# Reviewing a minibinder interface with nitrogen regulatory protein P-II

The surface this minibinder covered on nitrogen regulatory protein P-II from Parvibaculaceae consisted of two helical stretches and neighboring loops, with charged side chains interspersed among hydrophobic and aromatic ones. All structures and binding effects described here were computed, and none was measured.

Target sequence: MAIETTTCKRIELAIAKAHLRVFARVFETVGVTGWTALKTVGGAGTSGVWQEDQLTGAEDHIVVIAITDDKGADEVLAKISKLFERYPGIVSVSEAQVLRPERFAGKP

Starting binder, 89 residues: SPLSEEELEELKRILRELSKLKSARSARRFLRRLARTAKYRSVRRILRIAARRVRNKYFKAQVASAVVNELYDDAPNSVLDELEDIVFQ

Modelled complex:
């Protein structure tokens, strides 16, 4: 029997750690419940945000990963676009094949 | 714990003055002064945290996120949105 996956959207958000709660409210409002914040050790190539704190650097910046459907991704991106007028950050969206997508759907 | 109406109004008044400032240096100086002189202990605490977060040209984002972080569990989203709007007005 073939292994079944579902095509979903993978949201990757790179922001200052201090801004996490501002952005997490977007996920909560849209109903995206499955997200993970990853620590970073550093980075380059943005407005300098990832390089600002070399002595404590990695904890200043995070990458947030979320898996959702097309509609959830569109709603998240619309709200994040407005937040980027106020808070620096980068978001990308890709397609992903997800095993056991019901774990992220929040079904009763 | 949630801020009282009076505590929230003091915070809003102070953030309105912050929103008029043009530099991180002036914002940090203002926040440090108000962290000592604001009427309510809860407001002074928030301002002290915000002052430590101010680093650079993104000082409004740094202040707004500090305020949201401190009140995240204690205020409804409508209040947090209002406080952000005040900082960025």
């Amino acid at each position: 029997m073939a292994i079944e996956t579902t095509t979903c959207k993978r949201i990757e958000l790179a922001i200052a750690k201090a801004h996490l709660r501002v952005f997490a409210r977007v996920f909560e409002t849209v109903g995206v419940t499955g997200w993970t914040a990853l620590k970073t050790v550093g980075g380059a190539g943005t407005s300098g945000v990832w390089q600002e704190d070399q002595l404590t650097g990695a904890e200043d910046h995070i990458v947030v990963i979320a898996i959702t459907d097309d509609k959830g991704a569109d709603e998240v991106l619309a709200k994040i676009s407005k937040l980027f007028e106020r808070y620096p950050g980068i978001v990308s969206v890709s397609e992903a094949q997800v095993l056991r997508p019901e774990r992220f759907a929040g079904k009763p | 714990s949630p801020l009282s109406e009076e505590e929230l109004e003091e915070l809003k008044r102070i953030l309105r003055e912050l929103s008029k400032l043009k530099s991180a240096r002036s914002a940090r100086r203002f926040l440090r002064r108000l962290a000592r002189t604001a009427k309510y202990r809860s407001v002074r605490r928030i301002l002290r945290i915000a002052a430590r977060r101010v680093r650079n040209k993104y000082f409004k984002a740094q202040v707004a996120s500090a305020v949201v972080n401190e009140l995240y569990d204690d205020a409804p989203n409508s209040v947090l949105d209002e406080l952000e709007d005040i900082v960025f007005q």

One target helix presented Ala18, His19, Arg21, Val22, Arg25 and Glu28. The other ended at Arg86 and led into a loop bearing Tyr87 and Pro88. The binder met this surface mainly with its fourth and fifth helices. Each trial made one or more swaps in the parent sequence, meaning the best design up to that point, and was judged against it.

## The helix faces opposite target His19 and Val22

Trial 1 made the swap S65F in the binder's fourth helix, where serine had rested against target His19. The variant was predicted to bind far more weakly. It could not be placed on the target with confidence, possibly because a phenyl ring needed much more room than the serine had occupied.

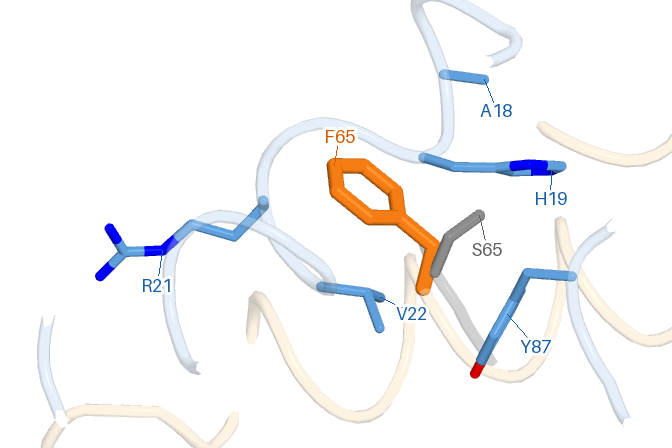
S65F is shown with the old side chain in gray, the new one in orange, and target Ala18, His19, Arg21, Val22 and Tyr87 in blue. These views use one predicted model apiece and draw its polar contacts as dashes; a bond that most other predictions lack is treated as absent in the text.

Trial 2 combined D74F and E84M. Binder Asp74, in a loop, had no lasting target contact, while Glu84 in the fifth helix formed a salt bridge with target Arg25 and a hydrogen bond to target Tyr87. The predicted effect was strongly positive, and both swaps entered the parent sequence.

Phe74 also lacked a lasting contact, but Met84 settled against target Val22 and Tyr87. Binder Ser65 gained hydrogen bonds to target His19 and Tyr87, and binder Ala61 gained a backbone hydrogen bond with that tyrosine, while binder Asp85 lost its salt bridge to target Arg86. A flexible, nonpolar methionine plausibly suited this patch better than a carboxylate, although neither swap was tested alone.

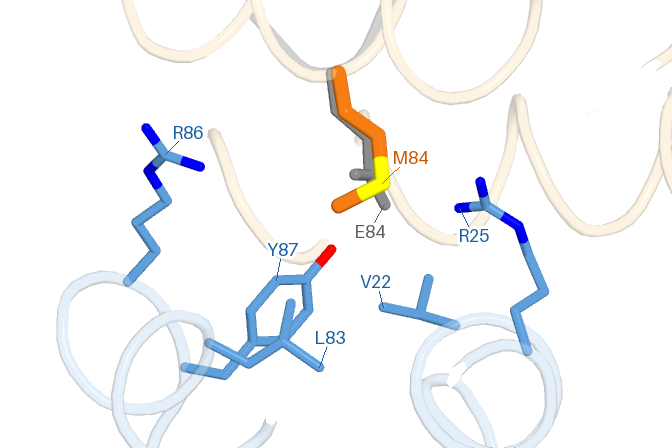
E84M is shown among target Val22, Arg25, Leu83, Arg86 and Tyr87.

## The binder's flanking loop and neighboring helices

In trial 3, R55Q replaced a binder loop arginine that only grazed target Thr56. The variant underperformed in silico and was set aside. Glutamine found no consistent partner, and so small a change in contacts did not explain the loss.

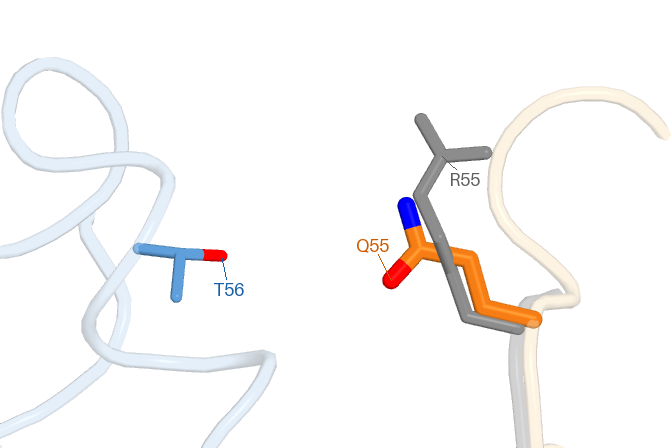
R55Q is shown beside target Thr56.

Trial 4 paired A66V with M84E. Binder Ala66 had no regular target contact, whereas Met84 lay against target Val22 and Tyr87. Binding was predicted to be weaker. Val66 did not engage the target, and the restored Glu84 touched and hydrogen-bonded to target Tyr87. The salt bridge from binder Asp85 returned, while the hydrogen bonds gained by binder Ala61 and Ser65 disappeared. This reversal, with Phe74 still present, suggested that Met84 helped seat the fourth helix, though A66V may have carried its own cost.

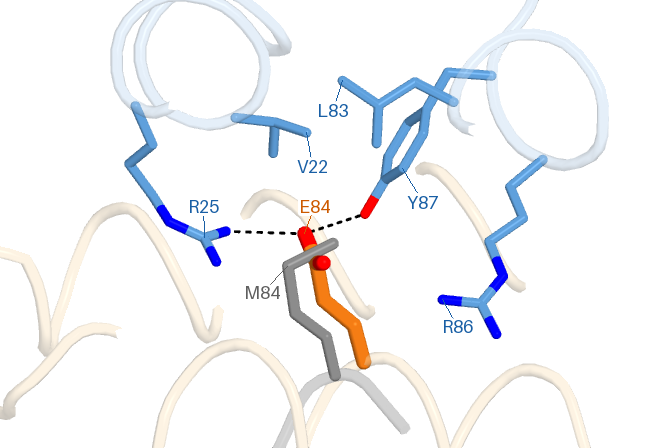
M84E is shown with target Val22, Arg25, Leu83, Arg86 and Tyr87.

Trial 5 introduced R55L and F88E. Binder Arg55 skimmed target Thr56, and binder Phe88, in the fifth helix, leaned on target Arg86 and Tyr87. The pair underperformed in silico by a wide margin, and no reliable bound arrangement emerged. Trading an aromatic ring for a charged group probably removed useful packing, but the loop swap could also have contributed.

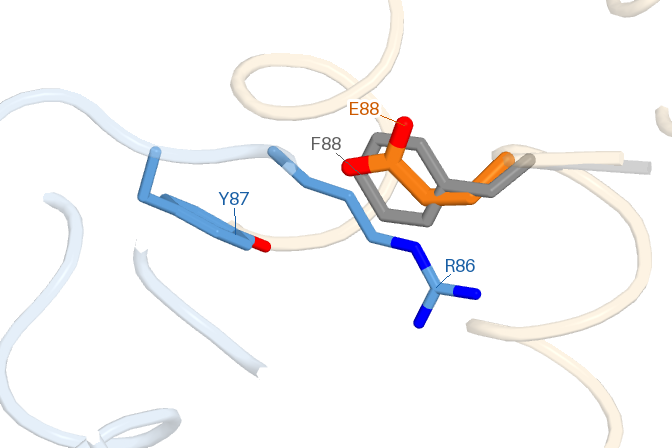
F88E is shown near target Arg86 and Tyr87, with the variant overlaid on the earlier design's pose.

Trial 6 tested R53M in the binder's third helix, where arginine made glancing contact with target Ala18. The variant was predicted to bind more tightly and became the parent sequence. Methionine touched the alanine just as lightly, so the contacts offered no explanation. Removing a positive charge near an arginine-rich target surface was one possible benefit.

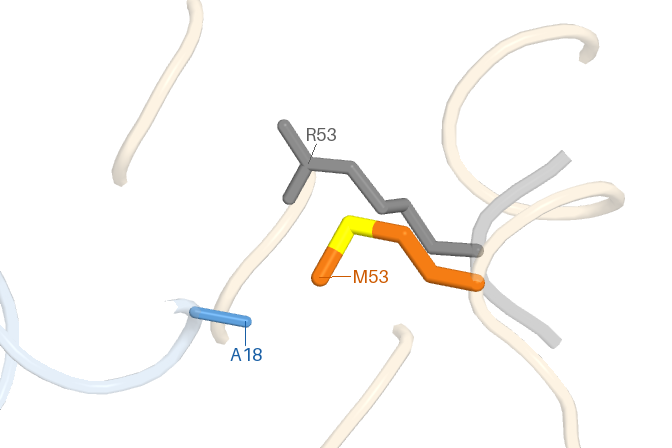
R53M is shown next to target Ala18.

## Around target Tyr87 and Arg25

Trial 7 brought together A61L and F88R. Binder Ala61 sat against target Tyr87 and shared a backbone hydrogen bond with it, while binder Phe88 covered target Arg86 and Tyr87. The predicted effect was strongly negative, with no dependable model of the complex. Leucine may have crowded the tyrosine, and the new arginine may have been repelled by target Arg86, but the two effects could not be separated.

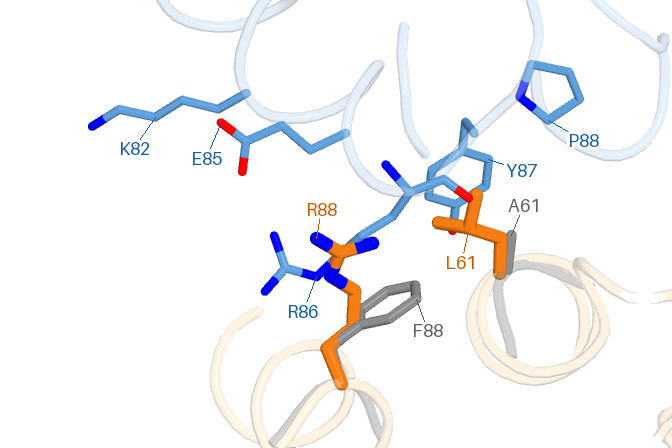
A61L and F88R are overlaid on the earlier design's pose, with target Lys82, Glu85, Arg86, Tyr87 and Pro88.

In trial 8, S65A removed the binder hydroxyl that hydrogen-bonded to target His19 and Tyr87. Much weaker binding was predicted. Alanine merely brushed target Ala18, His19, Val22 and Tyr87. Taken with the earlier phenylalanine, this suggested that the site favored a side chain both compact and able to form hydrogen bonds, since small size alone was not enough.

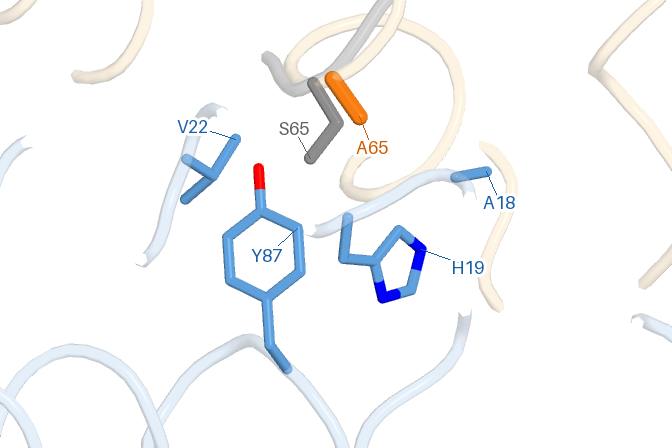
S65A is shown facing target Ala18, His19, Val22 and Tyr87.

The swaps in trial 9 were L80W and F88D, both in the binder's fifth helix. Leu80 lay along target Arg25, and Phe88 against target Arg86 and Tyr87. This variant greatly underperformed in silico, and its position on the target was uncertain. Tryptophan may have been too bulky, and aspartate could not offer a ring's broad packing surface. As before, an accompanying swap obscured the cost of losing Phe88.

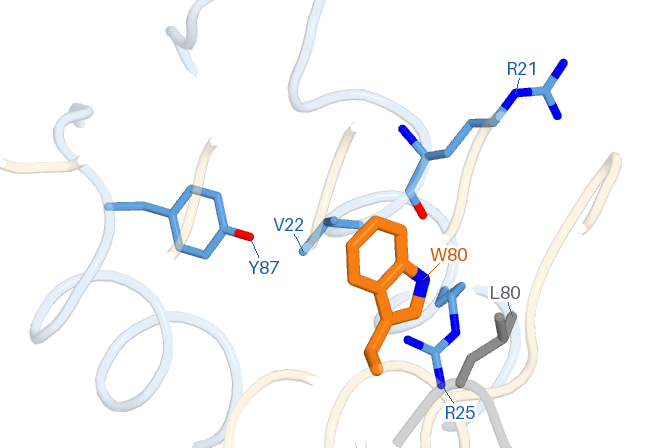
L80W is overlaid on the earlier design's pose beside target Arg21, Val22, Arg25 and Tyr87.

Trial 10 joined R55M with A61V. Binder Arg55 now lightly touched target Ala58 and Glu59, while binder Ala61 retained its packing and backbone hydrogen bond with target Tyr87. The result was predicted to bind far more weakly and yielded no trustworthy placement. Valine branches close to the backbone and may have obstructed the helix's approach to the tyrosine, although a contribution from R55M could not be excluded.

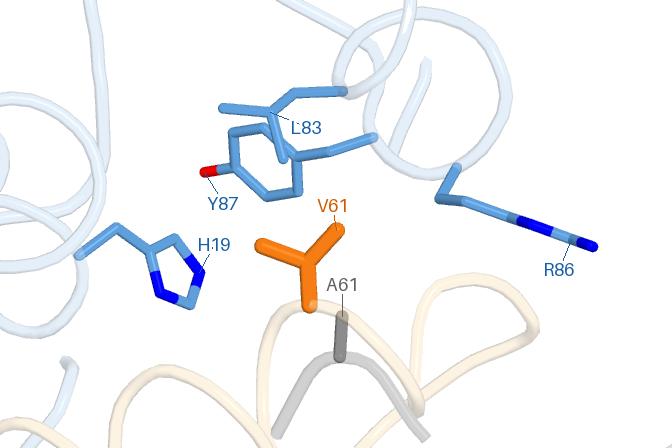
A61V is shown with target His19, Leu83, Arg86 and Tyr87.

Trial 11 made the single swap L80D, replacing the binder leucine that rested on target Arg25. The predicted effect was large and negative. Despite its complementary charge, aspartate scarcely reached the arginine, and the interface rearranged. Binder Val79 gained a backbone hydrogen bond with target Arg25, binder Met84 packed against that arginine, and binder Val87 met target Val22. Meanwhile, binder Ala61 and Ser65 lost their hydrogen bonds with target Tyr87, and binder Val68 left target Arg21. Leucine's nonpolar packing had apparently helped hold the wider interface in register.

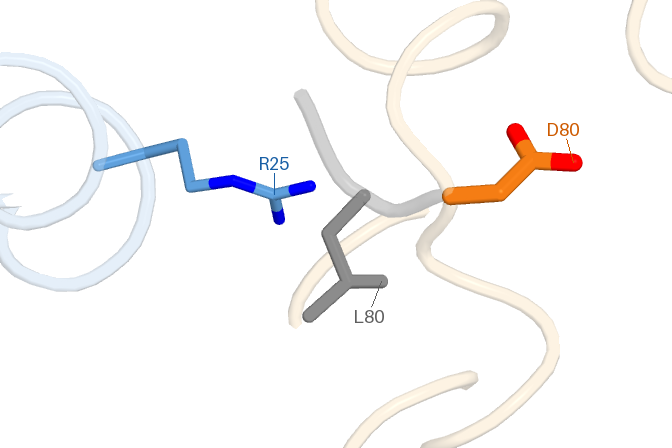
L80D is shown at target Arg25, with the old binder overlaid on the new pose.

In trial 12, A61G removed the methyl group of the binder alanine that pressed on target Tyr87. The variant outperformed the parent sequence in silico, and the swap was carried forward. Glycine kept the backbone hydrogen bond, and binder Tyr58 extended its packing to target Arg86 and Tyr87.

There were apparent costs: binder Lys60 came near the like-charged target Arg86, binder Asn77 lost a hydrogen bond to target Arg25, and binder Met84 no longer packed against target Tyr87. Glycine usually destabilizes a helix, but here it may have allowed a closer approach, consistent with the outcomes of the paired swaps containing leucine or valine at this position.

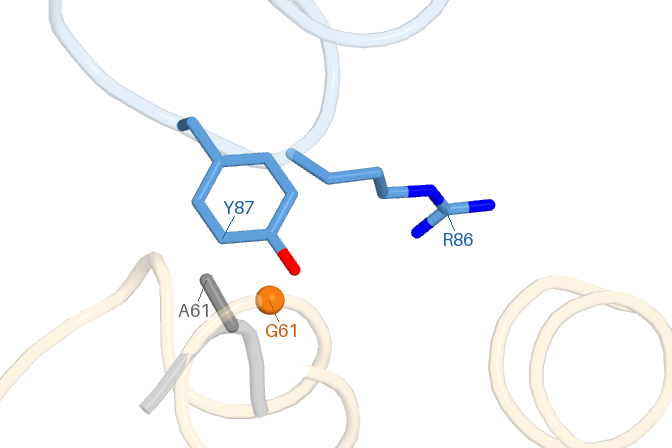
A61G is shown beside target Arg86 and Tyr87.

## The loop before the fourth helix and the contacts with target Arg25

Trial 13 reversed a binder charge with R55E, where arginine had grazed target Ala58 and Glu59. Predicted binding was essentially unchanged, and the parent sequence was retained. Glutamate made no persistent contact. Because glutamine had been unfavorable here in an earlier parent sequence, no simple charge rule accounted for this position.

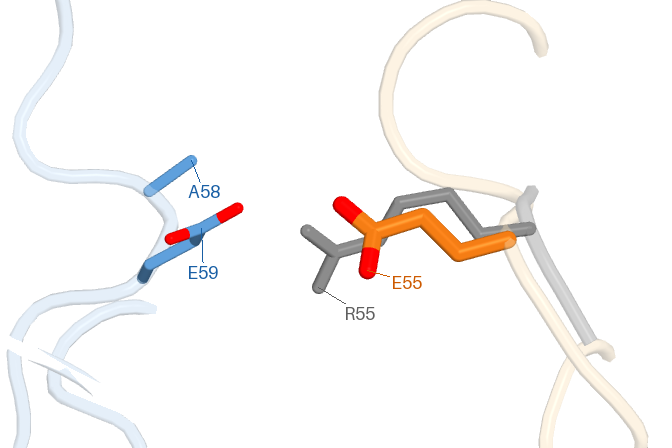
R55E is shown near target Ala58 and Glu59.

Trial 14 changed two binder tyrosines through Y58F and Y72R. Tyr58 lay across target Arg86, Tyr87 and Pro88, and Tyr72 against target Arg21 and Arg25. The variant was predicted to bind much more weakly, and no convincing complex was obtained. Placing an arginine beside two others seemed the likelier cause, but the loss of the hydroxyl at position 58 was not tested separately.

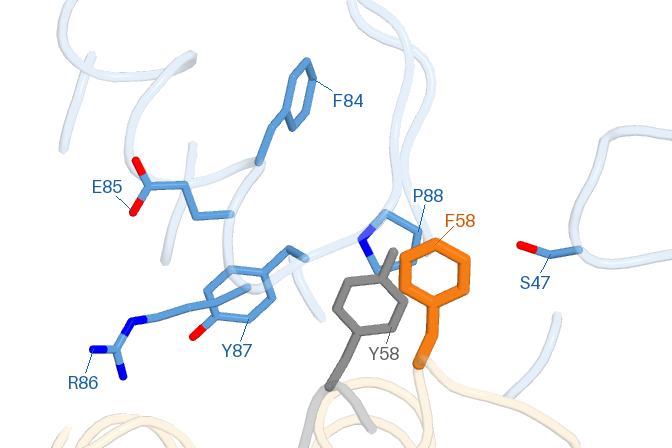
Y58F is shown with target Ser47, Phe84, Glu85, Arg86, Tyr87 and Pro88.

In trial 15, D81W replaced the fifth-helix aspartate that formed a salt bridge with target Arg25. It underperformed heavily in silico. Tryptophan packed against target Arg25 and Val26 and hydrogen-bonded to target Thr29. These new contacts apparently could not make up for the lost charge pairing.

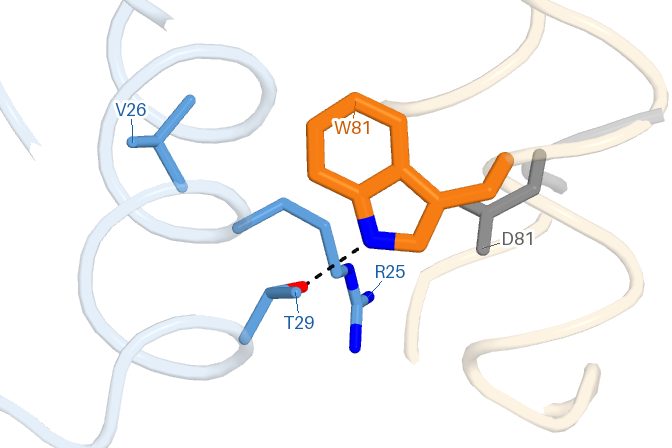
D81W is shown against target Arg25, Val26 and Thr29.

Trial 16 applied Y58L to the binder loop tyrosine spanning target Arg86, Tyr87 and Pro88. The predicted effect was negative, so tyrosine stayed. Leucine retained only the packing on the proline, and binder Phe88 lost its backbone hydrogen bond with target Arg86. Binder Asn77 regained its hydrogen bond to target Arg25, and binder Lys60 no longer sat close to target Arg86, but the broader coverage of an aromatic ring seemed to be worth more.

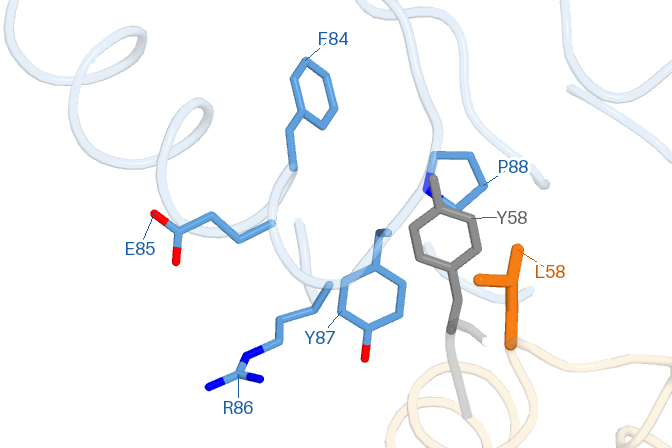
Y58L is shown with target Phe84, Glu85, Arg86, Tyr87 and Pro88.

## The interface as a whole

The best design came from trial 12 and carried R53M, A61G, D74F and E84M. It was predicted to bind far more tightly than the starting binder, and its interface was modelled with confidence.

Final binder sequence: SPLSEEELEELKRILRELSKLKSARSARRFLRRLARTAKYRSVRRILRIAARMVRNKYFKGQVASAVVNELYDFAPNSVLDELMDIVFQ

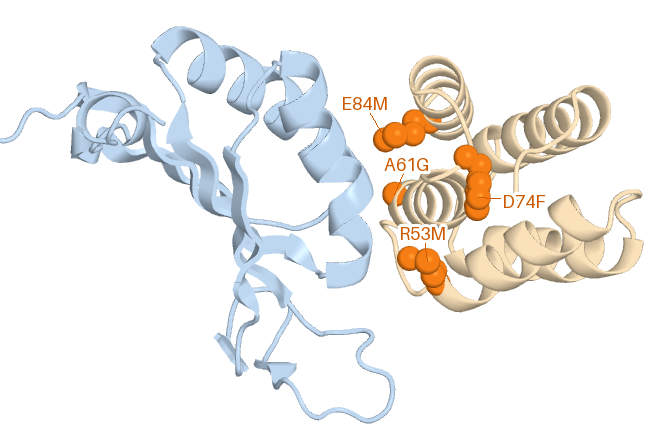
The final complex is shown with the target in pale blue, the binder in pale orange, and side chains that differ from the start as orange spheres.

Around target Tyr87, the predictions favored a close fit from small binder residues: glycine at 61 for a backbone hydrogen bond, and serine at 65 to hydrogen-bond with both that tyrosine and target His19. Aromatic binder residues covered the adjoining surface, with Tyr58 across target Arg86 to Pro88 and Phe88 on target Arg86 and Tyr87. Nonpolar methionine at binder position 84 appeared to suit target Val22. The evidence for positions 84 and 88 came only from paired swaps.

At target Arg25, the predictions favored both nonpolar packing from binder Leu80 and a salt bridge from binder Asp81. Binder Val68, Asn69 and Tyr72 also contacted that target helix, though none was tested alone. Met53 improved predicted binding without a clear structural reason, and the value of Phe74 remained unresolved.

The computed results argued against bulk or loss of the hydroxyl at binder position 65, aspartate at 80, tryptophan at 81 and leucine at 58. With less certainty, they also disfavored larger side chains at 61, arginine at 72 and either charge at 88.